# Designing a minibinder against a polymerase nucleotidyl transferase domain

This site asks a small binder to cover exposed aromatic and aliphatic side chains while accommodating the charged groups around them. Hydrophobic surfaces favor being buried, but a carboxylate pays a price for losing its water unless it gains a polar partner. The target is a polymerase nucleotidyl transferase domain-containing protein from the FCB group, and the sequence shown may be just one domain of it. All structures and binding effects described here come from computation, with no experimental measurement.

Target sequence: MDPRASIRPVLDRMVQRLADEYAPERIVLFGSHAAGTADADSDIDLLIVKDTSERFLDRWTTVQRLLTGLHFSIPVETLHFSIPVETIVLTPTEVETRIESGDAFLHTILDQGEILYES

Starting minibinder, 64 residues: MRFRRFLYLIAQLVGIDPSKLIRDFKRWLKEKGYDPDEVDLEVVKRFIDENLDNYGEGFKEFFR

The predicted pose of the binder on its target:
């Protein structure tokens, strides 16, 4: 009985929606779900790499709206009660700059995360 | 409180104390009269805009 097996269908649908509607370059699962330490209250944490001119909070808003639309196809109350989702959207340049400058947080995400999608 | 995880991730991303950012948001919500469990994204945006200069240049750059 693997708790991670229970979230995989949700991850697959989120990835497909983002691939189809947002067309990012990469989606990386990080945090406790990627580390295998998640419990029932743990967030799904996604790093989304997308070449965009939007400001940071506008990118977040765009993604949240896309994922909220997905909830109509899956019981929203189930997702809201069981598996909250948080996202960070960075551009490829921002990722590269941070890695070059030694950003420990981003290094951990890229070293220990699971690549869910790469265009 | 809604957006606790988001603020935690933001703090980690920009290299500031997550506890301080979260505590400051809670205080700000109380000052404004918001219910911490019913805030929406626009409330978070207002907090960030009003405090843009309070957490250093990295914070400012990501939210400008």
């Amino acid at each position: 009985m693997d708790p991670r097996a229970s979230i995989r269908p949700v991850l697959d649908r989120m990835v497909q929606r983002l691939a189809d509607e947002y067309a990012p370059e990469r989606i990386v699962l990080f945090g406790s779900h990627a580390a295998g330490t998640a419990d029932a209250d743990s967030d799904i944490d996604l790093l989304i790499v997308k070449d965009t001119s939007e400001r940071f909070l506008d990118r977040w808003t765009t993604v949240q709206r896309l994922l909220t639309g997905l909830h109509f196809s899956i019981p929203v109350e189930t997702l809201h009660f069981s598996i909250p989702v948080e996202t960070i959207v960075l551009t490829p340049t921002e990722v590269e700059t941070r890695i070059e400058s030694g950003d420990a947080f981003l290094h951990t995400i890229l070293d220990q995360g699971e690549i869910l999608y790469e265009s | 409180m809604r957006f606790r995880r988001f603020l935690y991730l933001i703090a980690q991303l920009v290299g500031i104390d997550p506890s301080k950012l979260i505590r400051d948001f809670k205080r700000w919500l109380k000052e404004k009269g918001y219910d911490p469990d019913e805030v929406d994204l626009e409330v978070v945006k207002r907090f960030i805009d009003e405090n843009l200069d309070n957490y250093g240049e990295g914070f400012k750059e990501f939210f400008r």

The binder's first helix lies across the target's Phe30, Phe56, Trp60, Ile88 and Phe105, and reaches the acidic Asp43, Asp45 and Glu86. Its third and fourth helices meet the helical stretch of the target that includes Phe56 and Leu57. Each candidate carries one mutation and is compared with the parent sequence, meaning the best design up to that point.

## The contact with target Phe56 and Leu57

The first candidate changes phenylalanine 63 to isoleucine, and predicted binding is essentially unchanged. Both side chains, in the binder's fourth helix, rest against the target's Phe56 and Leu57, although binder Leu13 loses touch with Phe56 in the mutant. A branched aliphatic group seems to cover this patch about as well as a ring. The parent sequence keeps Phe63.

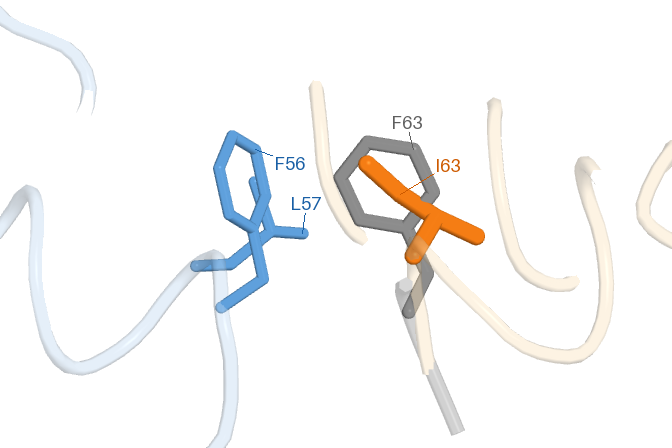
Phenylalanine 63 to isoleucine beside target Phe56 and Leu57, with the old side chain in gray, the new one in orange and target residues in blue. These views use one predicted model apiece and draw its polar contacts as dashes; a bond that most other predictions lack is treated as absent in the text.

## The first helix and its surroundings

Mutating arginine 5 to phenylalanine reduces predicted binding. From the first helix, Arg5 lies against the target's Asp43 and Glu86 and forms a salt bridge with Asp45. Phenylalanine still touches Asp43 and Glu86 but cannot make the bridge. The likely cost is a neutral ring sitting among carboxylates that previously had a positive partner.

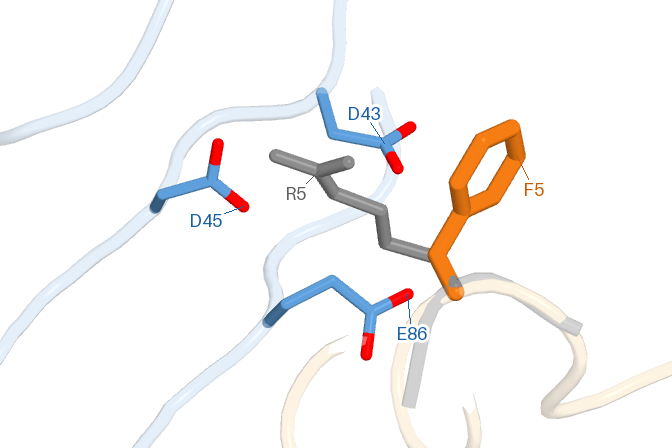
Arginine 5 to phenylalanine, with target Asp43, Asp45 and Glu86.

One helical turn along, leucine 9 to arginine ranks worse. Leu9 contacts the target's Phe30 and Ile88, whereas arginine keeps Phe30, gives up Ile88 and forms a salt bridge with Asp45. Elsewhere, binder Arg5 gains a salt bridge to Asp43, the backbone hydrogen bond between binder Phe63 and target Arg55 appears, and binder Phe6 loses Phe56. The added polar interactions apparently do not repay the lost hydrophobic contact.

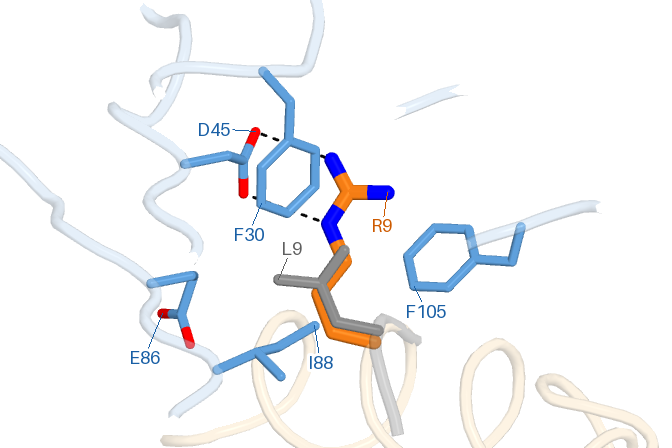
Leucine 9 to arginine, with target Phe30, Asp45, Glu86, Ile88 and Phe105.

With isoleucine 10 changed to phenylalanine, predicted affinity falls. Either residue reaches from the first helix to the target's Phe56, so the contacts do not explain the loss. The larger ring may simply fit the available space less well.

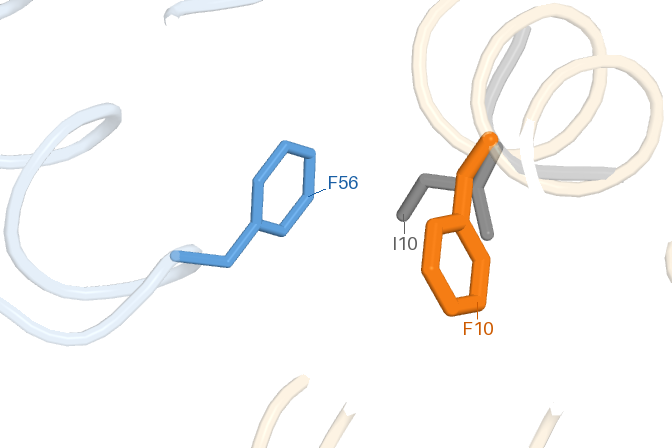
Isoleucine 10 to phenylalanine, next to target Phe56.

Valine 14 to alanine leaves predicted binding about where it was. Neither side chain at this first-helix position makes lasting contact with the target, which probably explains the tolerance. The Phe63 backbone hydrogen bond to target Arg55 appears again without a clear benefit, and Val14 stays.

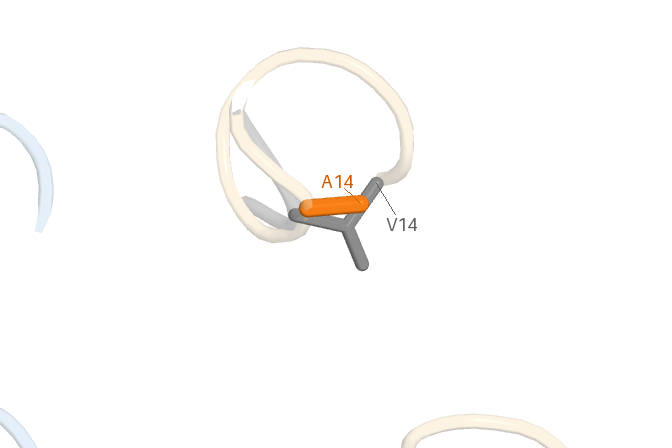
Valine 14 to alanine, with no target residue near enough to be drawn.

## The pocket between target Phe56 and Phe105

The candidate with leucine 13 changed to proline ranks far worse. Leu13, in the first helix, nestles among the target's Phe56, Leu90, Arg98 and Phe105 and makes a backbone hydrogen bond with Arg98. Proline touches only Arg98 and Phe105, the hydrogen bond is gone, and binder Phe6 also loses Phe56. Proline probably both underfills the pocket and disturbs the helix.

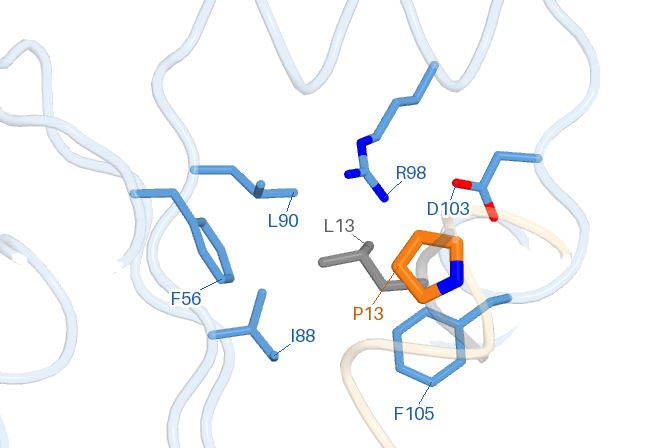
Leucine 13 to proline, with target Phe56, Ile88, Leu90, Arg98 and Phe105.

Predicted affinity also falls sharply for leucine 13 to glycine. The backbone hydrogen bond with target Arg98 survives, but all of leucine's side-chain packing disappears. That hydrogen bond alone seems unable to sustain the interaction, though glycine's flexibility could add to the damage.

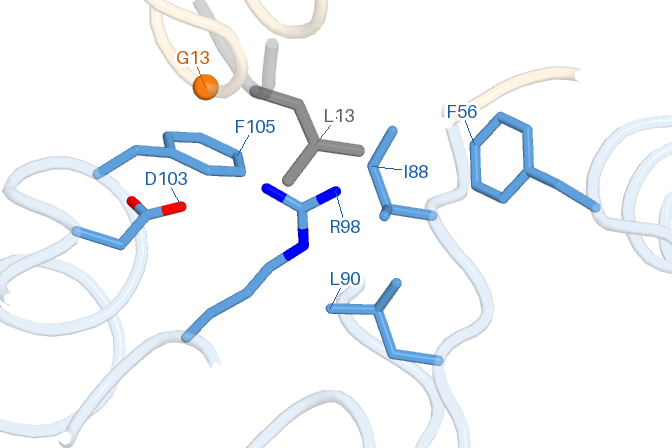
Leucine 13 to glycine, with target Phe56, Ile88, Leu90, Arg98 and Phe105.

Leucine 13 to alanine greatly reduces predicted binding as well. Like glycine, alanine retains only the backbone hydrogen bond with target Arg98. Because alanine favors helices, this result points to the empty pocket as the main problem: a methyl group cannot reach the hydrophobic walls that leucine touches.

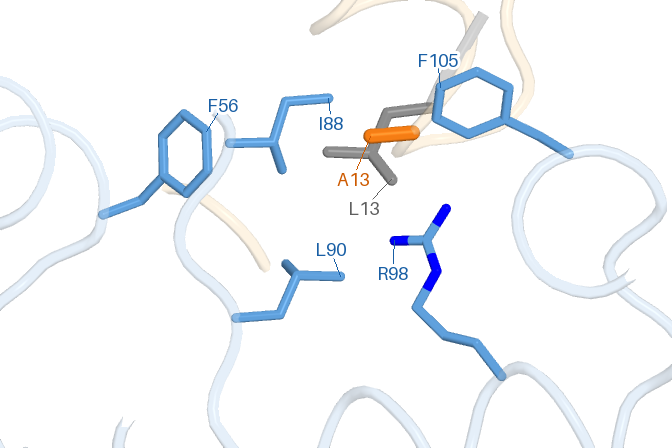
Leucine 13 to alanine, with target Phe56, Ile88, Leu90, Arg98 and Phe105.

## The margins of the interface and the acidic cluster

Lysine 20 to glutamate makes no clear difference to predicted binding. The position is in the binder's second helix, and neither residue consistently touches the target, so the charge reversal is probably too remote to matter. The Phe63 backbone hydrogen bond to target Arg55 turns up here too. Lys20 remains in the parent sequence.

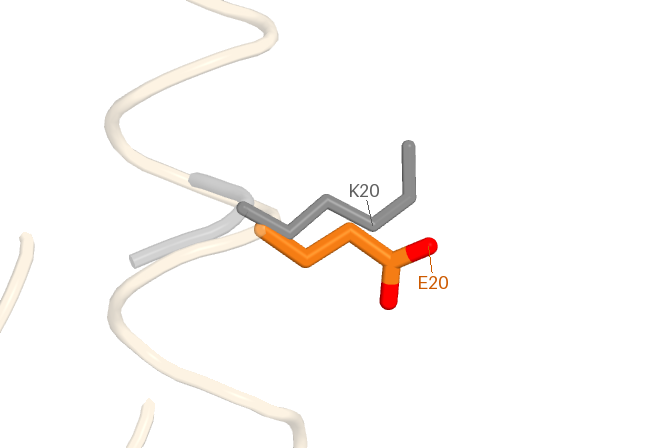
Lysine 20 to glutamate, with no target residue close enough to show.

For arginine 64 to aspartate, predicted binding is again practically unchanged. Both versions of the binder's terminal residue only graze the target's Arg55. An acid might seem a natural partner for that arginine, but no salt bridge forms, perhaps because the chain end is mobile and exposed to water. The mutation is not carried forward.

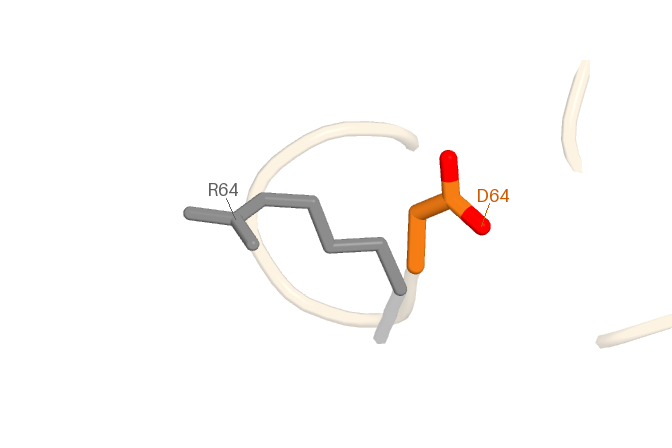
Arginine 64 to aspartate, with no target residue within drawing range.

Changing arginine 5 to tyrosine produces a candidate that ranks far worse. Tyrosine lies against the target's Asp45 and Glu86, but the salt bridge to Asp45 and the contact with Asp43 are lost. Together with the phenylalanine result, this suggests that the acidic cluster needs a positive charge and that a hydroxyl is no substitute. The contacts do not make clear why tyrosine costs so much.

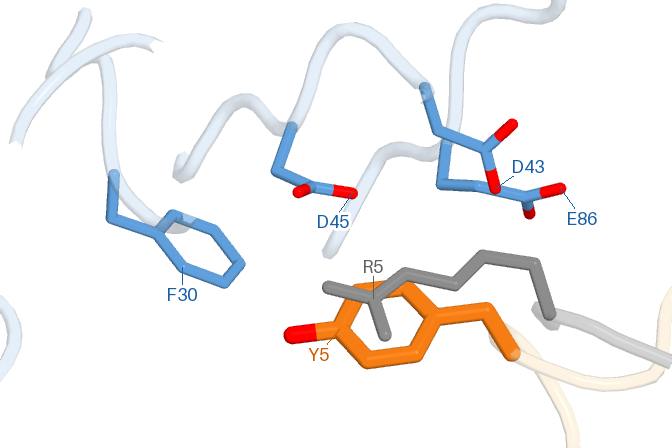
Arginine 5 to tyrosine, with target Phe30, Asp43, Asp45 and Glu86.

## The hydrophobic surface around target Phe56 and Trp60

Phenylalanine 62 to leucine improves predicted binding. Both residues contact the target's Phe56 from the fourth helix. The binder's Phe63 gains its backbone hydrogen bond to Arg55, while its Lys45 loses a salt bridge with Asp58. That hydrogen bond has already appeared in candidates that did not improve, so it is unlikely to be the whole explanation. The smaller leucine may settle more easily against Phe56. This candidate becomes the parent sequence.

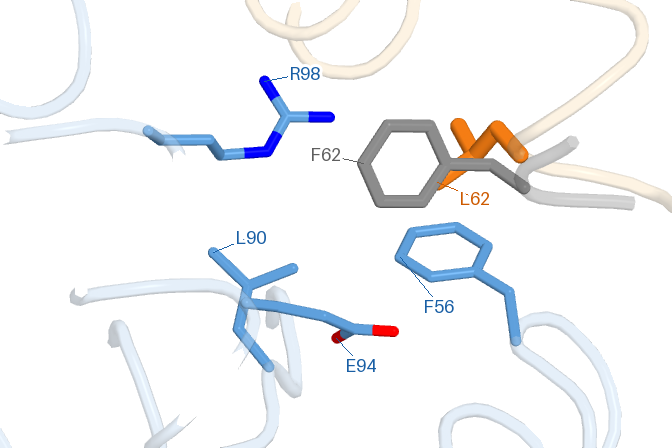
Phenylalanine 62 to leucine, with target Phe56, Leu90, Glu94 and Arg98.

On this new parent, phenylalanine 6 to tryptophan leaves predicted affinity roughly level. Phe6, in the first helix, touches the target's Phe56, Leu57, Trp60 and Glu86, and tryptophan keeps all but Phe56. There appears to be room for the larger ring but no reward for it, so it is not adopted.

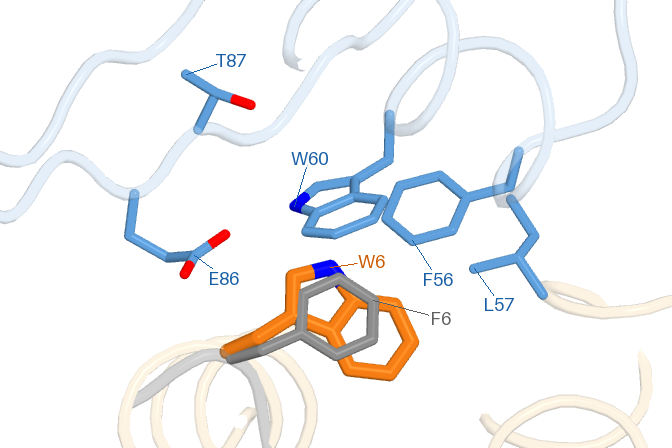
Phenylalanine 6 to tryptophan, with target Phe56, Leu57, Trp60, Glu86 and Thr87.

Leucine 13 to valine reduces predicted binding. Valine preserves the backbone hydrogen bond with target Arg98 and touches Ile88 and Phe105, but loses leucine's packing with Phe56, Leu90 and Arg98. The penalty is milder than alanine or glycine incurred on the earlier parent, consistent with a hydrophobic side chain that partly fills the pocket.

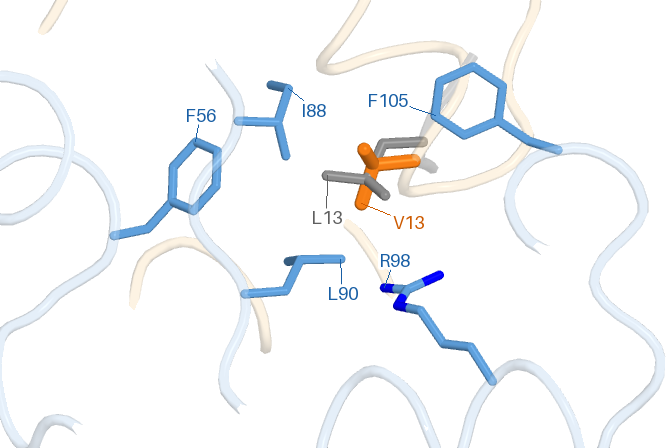
Leucine 13 to valine, with target Phe56, Ile88, Leu90, Arg98 and Phe105.

Predicted affinity rises when phenylalanine 6 is mutated to leucine. Leucine keeps the target's Trp60 and Glu86 while giving up Phe56 and Leu57. Meanwhile, in the third helix, binder Leu41 gains contact with Leu57 and Lys45 recovers its salt bridge with Asp58. The smaller side chain may let that helix seat better, an opportunity that neither aromatic residue seems to offer. Leu6 joins Leu62 in the parent sequence.

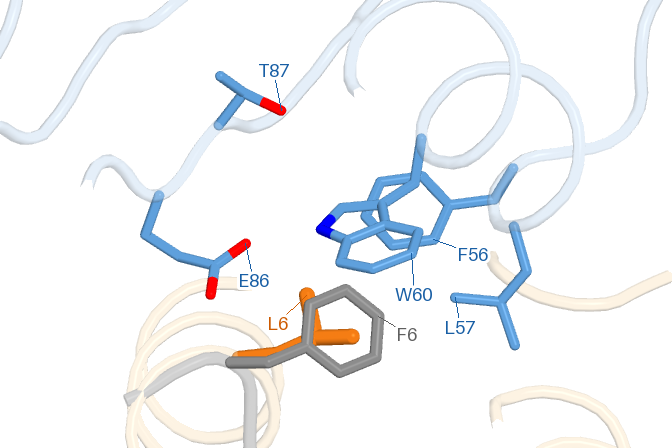
Phenylalanine 6 to leucine, with target Phe56, Leu57, Trp60, Glu86 and Thr87.

Leucine 13 to histidine ranks far worse. In the current parent, Leu13 touches the target's Phe56, Ile88 and Phe105. Histidine keeps Phe105 and the backbone hydrogen bond with Arg98, but trades Phe56 and Ile88 for Leu90 and Arg98, and adds a further hydrogen bond to that arginine. Burying a flat, polar ring here probably costs more than the new bond returns. Volume alone does not seem to satisfy this pocket.

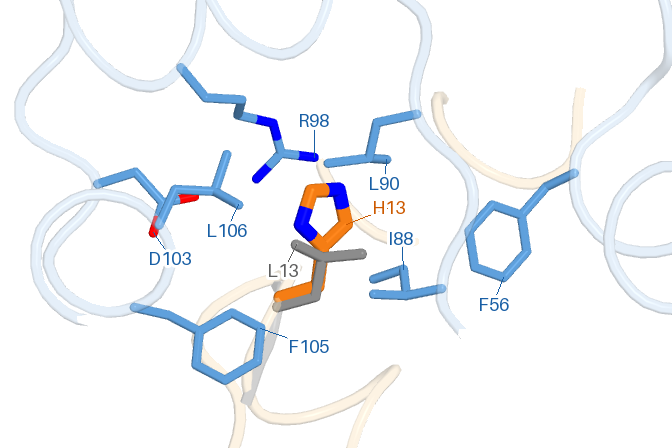
Leucine 13 to histidine, with target Phe56, Ile88, Leu90, Arg98 and Phe105.

## Contacts along the target's Phe56 helix

Mutating phenylalanine 3 to arginine lowers predicted affinity. Both residues, in the loop before the binder's first helix, lie against the target's Trp60. Elsewhere, binder Ile10 loses Phe56, and Leu41 trades Leu57 for Thr61. Arginine can stack on tryptophan, but here the phenyl ring appears to be better at supporting the surrounding hydrophobic contacts.

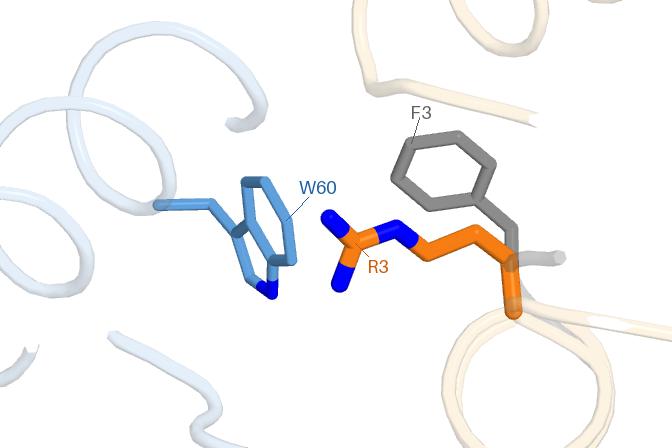
Phenylalanine 3 to arginine, next to target Trp60.

With lysine 45 changed to tyrosine, predicted binding is reduced. Lys45, in the third helix, rests against the target's Leu57 and forms a salt bridge with Asp58. Tyrosine keeps Leu57 and hydrogen-bonds to both the side chain and the backbone of Asp58. These neutral bonds seem a poorer match than lysine's combination of a flexible hydrocarbon stem and a charged tip, so Lys45 stays.

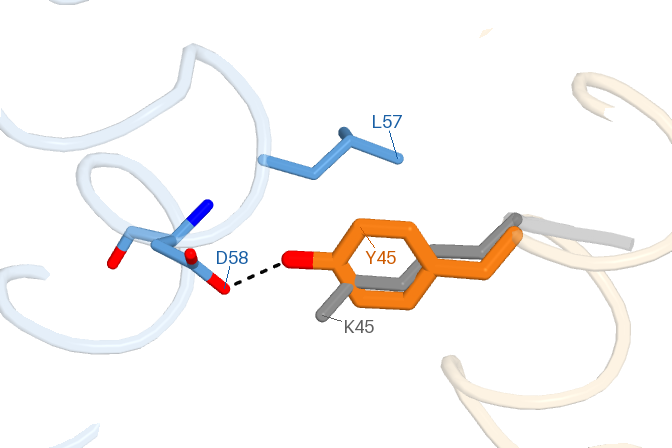
Lysine 45 to tyrosine, with target Leu57 and Asp58.

## The resulting design and what the target wants

The best design carries two mutations, phenylalanine 62 to leucine and phenylalanine 6 to leucine. It ranks far better than the starting minibinder, and its interface is predicted with confidence.

Final sequence: MRFRRLLYLIAQLVGIDPSKLIRDFKRWLKEKGYDPDEVDLEVVKRFIDENLDNYGEGFKELFR

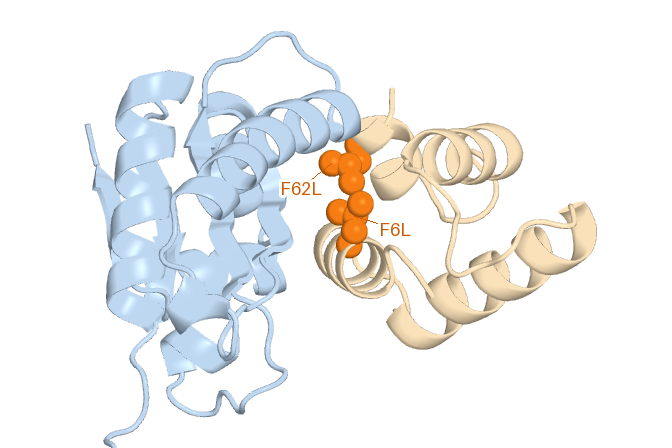
The whole final complex, with the target in pale blue, the binder in pale orange and the side chains that differ from the start as orange spheres.

The predictions favor a hydrophobic center built largely from medium-sized aliphatic side chains. Binder position 13 is the most sensitive of those tested, with leucine reaching the target's Phe56, Ile88 and Phe105 and a backbone hydrogen bond engaging Arg98. Leu9 covers the target's Phe30 and Ile88, while Ile10 and Leu62 meet Phe56. Leucine is preferred to phenylalanine at binder positions 6 and 62, but phenylalanine outperforms arginine at position 3, against target Trp60. Position 63 accepts either phenylalanine or isoleucine.

Around that center, the predictions favor positive charges facing the target's acids, with binder Arg5 at Asp45 and binder Lys45 at Asp58. They disfavor aromatic replacements for those charges, arginine at position 9, phenylalanine at position 10, and a shorter, polar or helix-breaking residue at position 13. The mutations tried at binder positions 14, 20 and 64 have little predicted effect, and extra hydrogen bonds or salt bridges bring no predicted gain where they displace well-fitted hydrophobic contacts.